Side-chain swaps in a minibinder designed against Paracoccus peptide deformylase

The target is peptide deformylase from Paracoccus.

Target sequence: MADEAAGRDGATRPTLPGLAPGRPRAILLAPDARLLQRCEPAGVLNAPAIREIVADLLASLPPRQGPGIAAPQIGRMYRIFVMAPHLAKGTPVVFIDPEILWRSDETDTRIEHCLSRPDKSCHVTRPVSIRLGWYDLYGRYHAELLEGPRARAAQHLADHLDGRLISET

Starting binder sequence: MSEEEEEEEERERVLLQYEHLMHLYRLVIDLVGRGRFEKAEIVFEVLLEVAKEAPEEAVIRFLKAV

A model of the two together, with the target as the first chain:
Amino acid sequence: MADEAAGRDGATRPTLPGLAPGRPRAILLAPDARLLQRCEPAGVLNAPAIREIVADLLASLPPRQGPGIAAPQIGRMYRIFVMAPHLAKGTPVVFIDPEILWRSDETDTRIEHCLSRPDKSCHVTRPVSIRLGWYDLYGRYHAELLEGPRARAAQHLADHLDGRLISET
Amino acid sequence: MSEEEEEEEERERVLLQYEHLMHLYRLVIDLVGRGRFEKAEIVFEVLLEVAKEAPEEAVIRFLKAV
Repeated sequence: MADEAAGRDGATRPTLPGLAPGRPRAILLAPDARLLQRCEPAGVLNAPAIREIVADLLASLPPRQGPGIAAPQIGRMYRIFVMAPHLAKGTPVVFIDPEILWRSDETDTRIEHCLSRPDKSCHVTRPVSIRLGWYDLYGRYHAELLEGPRARAAQHLADHLDGRLISET
Repeated sequence: MSEEEEEEEERERVLLQYEHLMHLYRLVIDLVGRGRFEKAEIVFEVLLEVAKEAPEEAVIRFLKAV
């Protein structure tokens, strides 16, 4: 447990064991062109570069809510996102080179919010379940069924990696 | 553990390793398309190492798919 992870305003920022704290970065806002671009595979980076990006993502993610944060939202154009702790077991989860392997036919519509479009909420229709493949920070490959809020968050964050922002659907 | 549970776990292992091989393959193709040939070669070596350790059924599925 990192005792120095608490923010200056008293809110606890998410941390990961063994990862040095990153630097908070400005969140890019629509219509910044970088938010509309497809990101490069993280596989072009070495492990220290990936760890630096993840640390900055964690430092830039508000601690209380939202789906998480994707690297393009802080101007790092690589296929990395972090899912917020409240959607996991209280620990943020890192997704490197994530890929949606399968999508359910069943969909639902929920209100979504995005750090990069703070003025709006959108009703977004998405598959209720997906199978997602990804690498963790240790280079291990995972593939899992995600459902409900976790599936929705992963799809939201993966859209950022493809230059897609939420809009009414 | 029952025979049925063992068979299910093996199917899941086969599926996971097949998906991993396909993921690495797609990454190699993407890197080649971006002109990142040295990185593509490194990822291809990882693909070969994963294939060596994977269940035979996963490798066969992968070879048929690509």

All structures and binding outcomes described here are computed predictions, not measurements.

The first variant is E19Q/H23F. Per the model, binding moves sharply downward from the starting sequence, which remains the working design. Before the swaps, binder E19 forms a salt bridge with target R131 and rests against L101, while binder H23 hydrogen-bonds to target E99 amid D97, Y135 and Y141. Glutamine lacks the charge for the salt bridge, and phenylalanine cannot make the hydrogen bond. The variant cannot be placed reliably on the target, and either loss could be responsible.

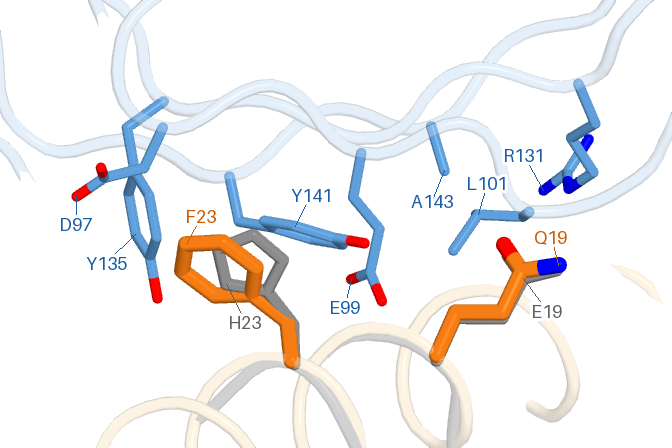
E19Q/H23F overlaid on the earlier pose near target E99, R131, Y135 and Y141, with old side chains in gray, new ones in orange and target residues in blue. Dashes in these pictures mark polar contacts in a single prediction; the text follows the consensus of the predictions, so the two can differ.

The L15F/H23R substitution is predicted to reduce affinity for the target greatly. Binder L15 only grazes target R131, whereas H23 is closely surrounded. Arginine could in principle pair with target E99, but no dependable binding mode emerges. It may be too long for the histidine's site, although harm from F15 cannot be excluded.

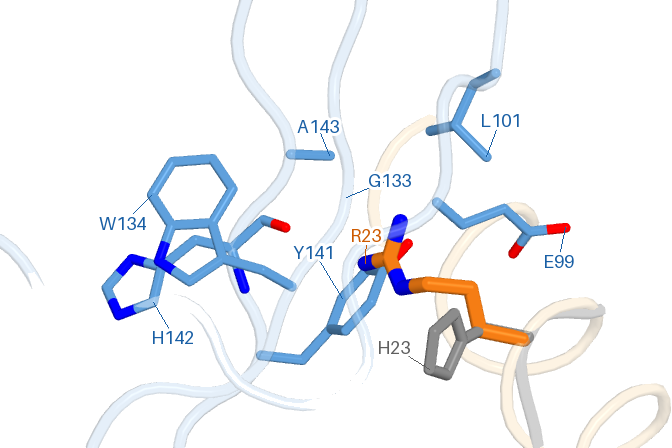
H23R overlaid on the earlier pose, with target E99, L101 and Y141.

E19L/H23S likely makes a looser binder than the working design, according to the model. Leucine at binder position 19 gives up the salt bridge to target R131, and serine at 23 is probably too short to reach target E99 or fill the space beside the tyrosines. The resulting complex is too uncertain for new contacts to be assigned.

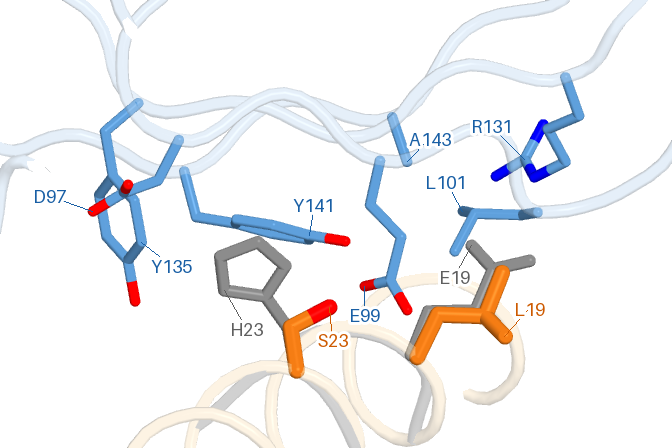
E19L/H23S superimposed on the earlier pose, with target E99, L101, R131 and Y135.

With H23F alone, modelled binding moves downward, and the binder has no well-defined position. Phenylalanine retains a flat ring but has no nitrogen to bond with target E99, so an aromatic shape seems insufficient next to the acidic D97 and E99. The decline is smaller than for E19Q/H23F, suggesting that changing binder E19 carries its own cost.

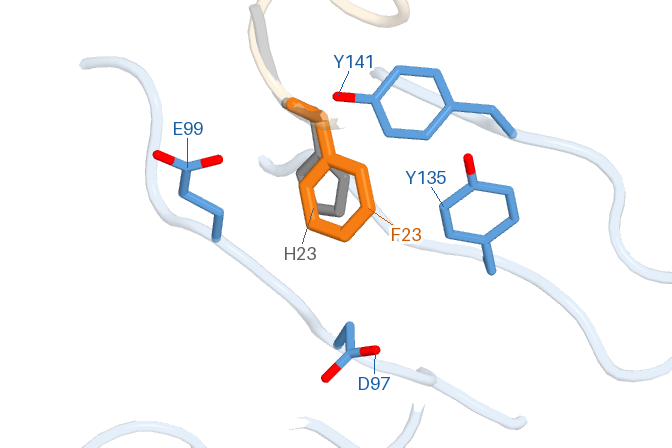
H23F among target D97, E99, Y135 and Y141.

The H20T substitution reduces predicted affinity. Binder H20 hydrogen-bonds to target Y135 and lies against Y141, while the threonine variant yields no trustworthy complex. Threonine can also form hydrogen bonds, but its short, branched side chain probably cannot serve both tyrosines as the imidazole ring does.

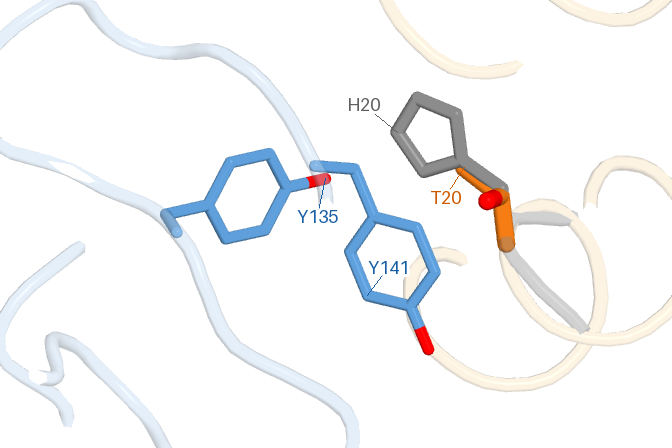
H20T overlaid on the earlier pose beside target Y135 and Y141.

V32I is expected to make a tighter binder than the working design. Neither valine nor isoleucine at this position in the binder's first helix keeps a steady contact with the target, so the contacts do not explain the gain. An effect on the binder's own packing is possible. V32I is carried forward.

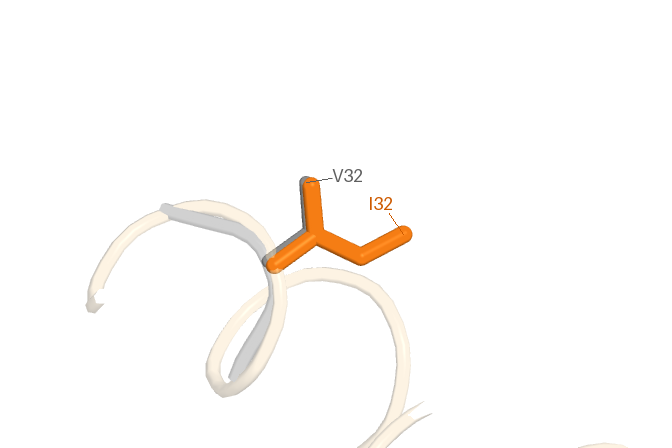
V32I, with no target residue close enough to be drawn.

After R26S, computed binding falls far below that of the working design. Binder R26 lies against target E99 and forms a salt bridge with it, a helical turn from H23, which engages the same glutamate. Serine has neither the reach nor the charge to do so, which may be why the model cannot settle on a bound arrangement.

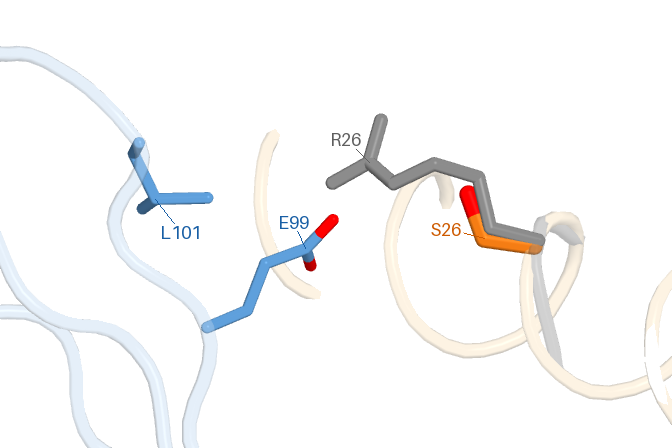
R26S superimposed on the earlier pose, with target E99 and L101.

The L16F swap is predicted to lower affinity. Binder L16 sits against Y141 and A143 on a target strand, and with phenylalanine the binder's placement becomes uncertain. Both side chains are hydrophobic, so the difficulty is more likely size or shape: a rigid ring may not fit where leucine does.

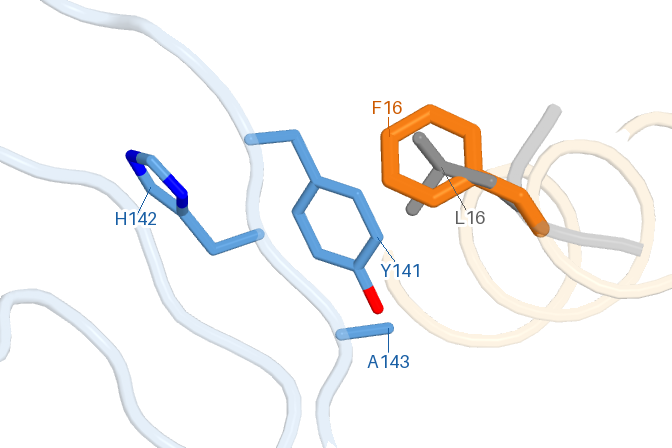
L16F beside target Y141, H142 and A143.

L31F likely leaves the binder neither tighter nor looser in the model. Binder L31 only brushes target V44, whereas F31 spreads over P41, G43 and V44 in a target loop. Meanwhile binder R36 loses its contact with V44, which may offset the added packing. The working design keeps L31.

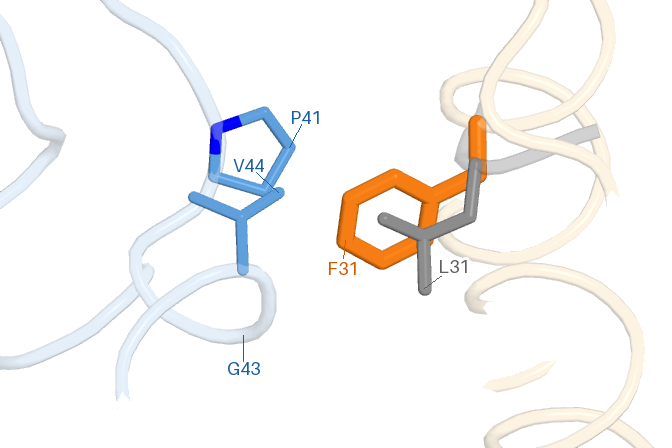
L31F with target P41, G43 and V44.

For E19L/H23V, the model has binding moving steeply downward, with no credible bound structure. The swaps remove the groups that link binder E19 to target R131 and binder H23 to target E99. The drop is larger than for E19L/H23S, perhaps because valine is nonpolar and branches close to the helix backbone, though the two variants also differ by V32I.

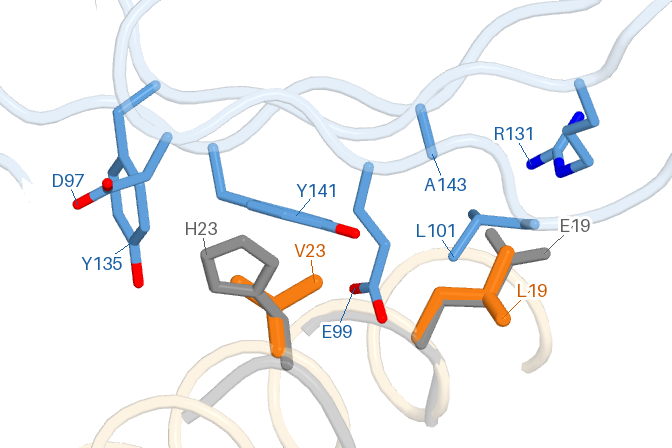
E19L/H23V overlaid on the earlier pose, with target E99, R131, Y135 and Y141.

The I29K/D30E substitution enhances predicted affinity. Binder position 29 has no lasting target contact as either isoleucine or lysine. At position 30, aspartate scarcely reaches target P41, while glutamate, one methylene longer, rests on P41 and forms a salt bridge with target R38. That extra reach is a plausible source of the gain, but neither swap is tested alone. Both join V32I in the working design.

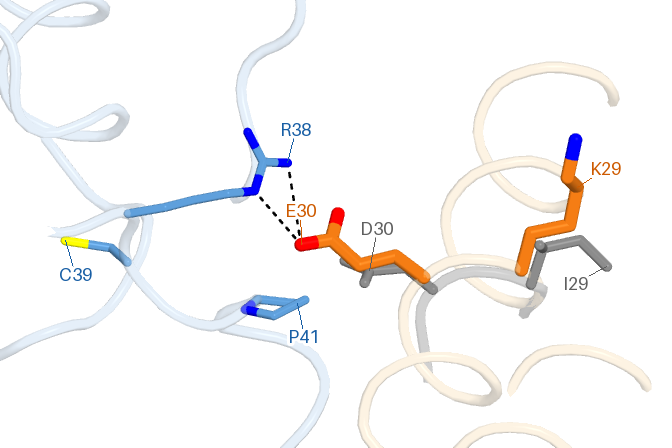
I29K/D30E with target R38, C39 and P41.

L27V/R34Q is expected to make a looser binder. Binder V27 still touches target P41, as L27 does. In the working design, binder R34 hydrogen-bonds to the backbone of target C39 and lies along E40 and P41, whereas Q34 holds no steady contact. Binder R26 also loses its packing against target E99, as does binder R36 against target V44. The contacts of R34 may outweigh its closeness to the like charge of target R38, although the smaller V27 could share the blame.

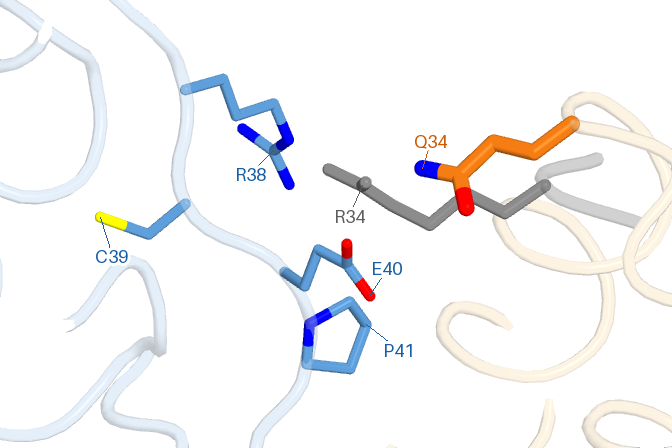
R34Q with target R38, C39, E40 and P41.

Per the model, binding after L16Q/H23I moves far downward, and the complex is poorly defined. Binder L16 covers target Y141, H142 and A143 in the working design, and binder H23 hydrogen-bonds to both target E99 and the backbone of D97. The variant puts a polar amide at a packing position and a hydrocarbon at a hydrogen-bonding one. Either mismatch could account for the loss.

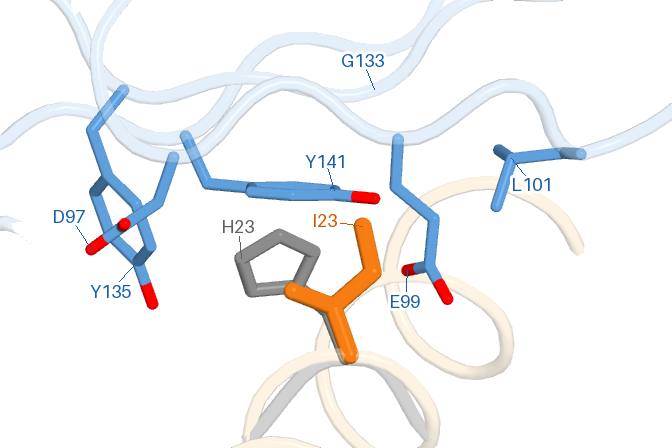
H23I superimposed on the earlier pose, with target D97, E99, Y135 and Y141.

The E4G substitution is computed to be about neutral for affinity. Position 4, near the binder's N-terminus, has no consistent target contact before or after. A hydrogen bond appears elsewhere, from binder K39 to the backbone of target V44, without evident benefit. The swap is not retained.

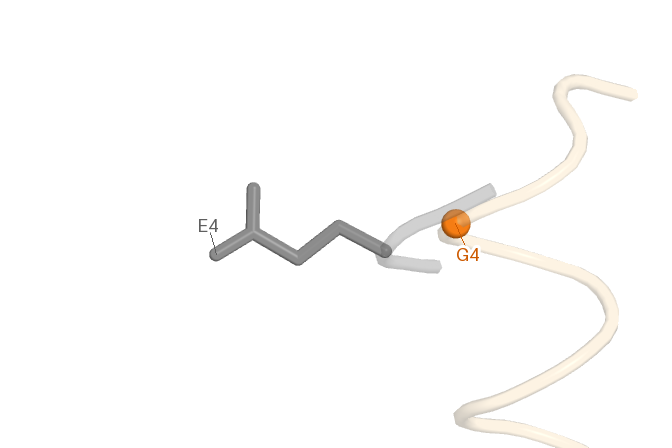
E4G, with no target residue near enough to be shown.

L31F, now made in the design carrying I29K/D30E/V32I, is predicted to give a much tighter binder. Here binder L31 contacts target P41, and F31 extends over both P41 and G43, while binder R36 again loses target V44. A broad ring suits a proline and the exposed backbone of a glycine. Since the same swap is neutral before I29K/D30E, its value appears to depend on that pair. The salt bridge from binder E30 to target R38 may help seat the ring, though the contacts alone do not explain so large a difference. F31 enters the working design.

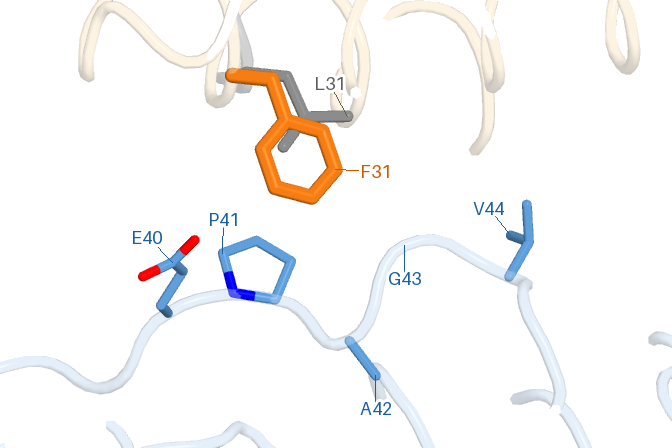
L31F with target E40, P41, A42, G43 and V44.

After H20Q/F31L, modelled binding moves strongly downward. Binder Q20 keeps the hydrogen bond to target Y135 and the contact with Y141 but no longer packs against Y135, and binder L31 keeps target P41 while giving up G43. Binder H23 now touches target E99 without hydrogen-bonding to it, and binder E19 gains a contact with target Y141. Undoing L31F could by itself explain a loss of this size, so the effect of glutamine remains unresolved.

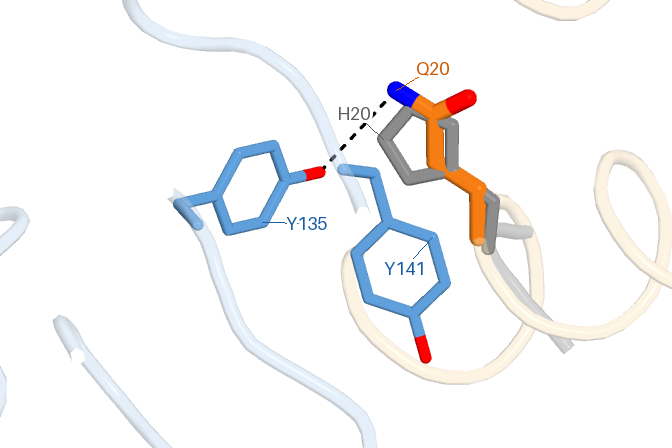
H20Q beside target Y135 and Y141.

The I42M swap has essentially no effect on predicted affinity. I42, in the binder's second helix, leans on target L45, while methionine finds no stable partner. This contact therefore seems to contribute little. The working design retains I42.

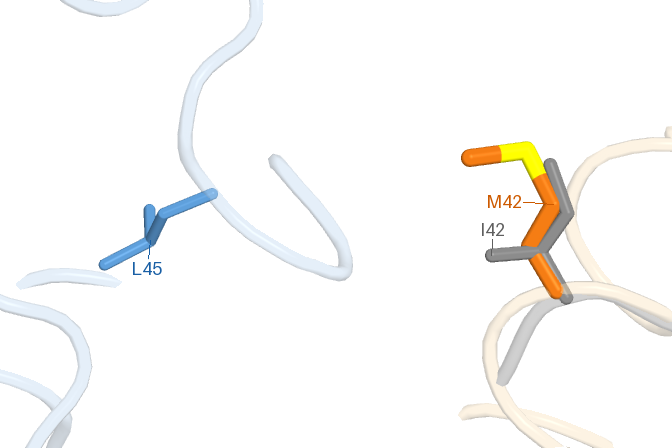
I42M with target L45.

L27K likely makes a far looser binder, by the model's estimate. Binder L27 lies against target P41 and D97, between the loop and the site occupied by binder H23. Lysine might be expected to pair with D97, yet the variant has no reliable bound position. The site appears to need leucine's compact nonpolar surface more than a complementary charge.

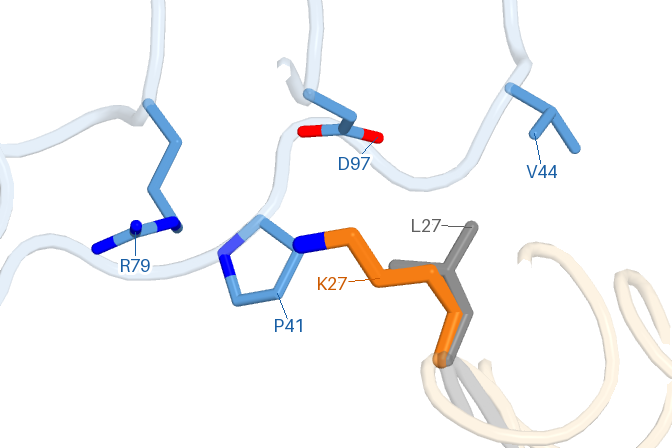
L27K overlaid on the earlier pose, with target P41, V44, R79 and D97.

The best design overall carries I29K/D30E/L31F/V32I. It is predicted to bind far better than the starting sequence, and its interface is modelled with confidence.

Final binder sequence: MSEEEEEEEERERVLLQYEHLMHLYRLVKEFIGRGRFEKAEIVFEVLLEVAKEAPEEAVIRFLKAV

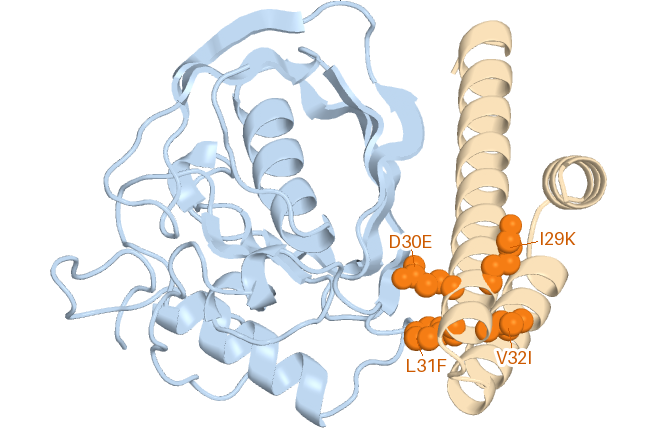
The whole final complex, with the target in pale blue, the binder in pale orange and the side chains that differ from the start as orange spheres.

The predictions favor a binder that lays one helix across two neighboring patches of this target. On the strand patch, they favor leucine at binder position 16 against target Y141 and A143, histidine at 20 beside target Y135 and Y141, and histidine at 23 bonding to target E99 and the D97 backbone. Salt bridges flank the histidines, from binder R26 to target E99 and from binder E19 to target R131, although E19 is only tested in paired swaps.

On the loop patch around target P41, they favor leucine at binder position 27, a glutamate at 30 that reaches target R38, and phenylalanine at 31 over target P41 and G43, with the ring's benefit seen only alongside K29 and E30. Arginine at 34, bonded to the target C39 backbone, is probably worth keeping. Isoleucine at 32 helps without a steady target contact, while the swaps at 4 and 42 matter little.

The predictions disfavor every tested variant that replaces H23, as well as short side chains at 20 or 26, phenylalanine at 16 and lysine at 27. Overall, they favor preserving the polar network on the target's strands and adding reach and packing along its loop.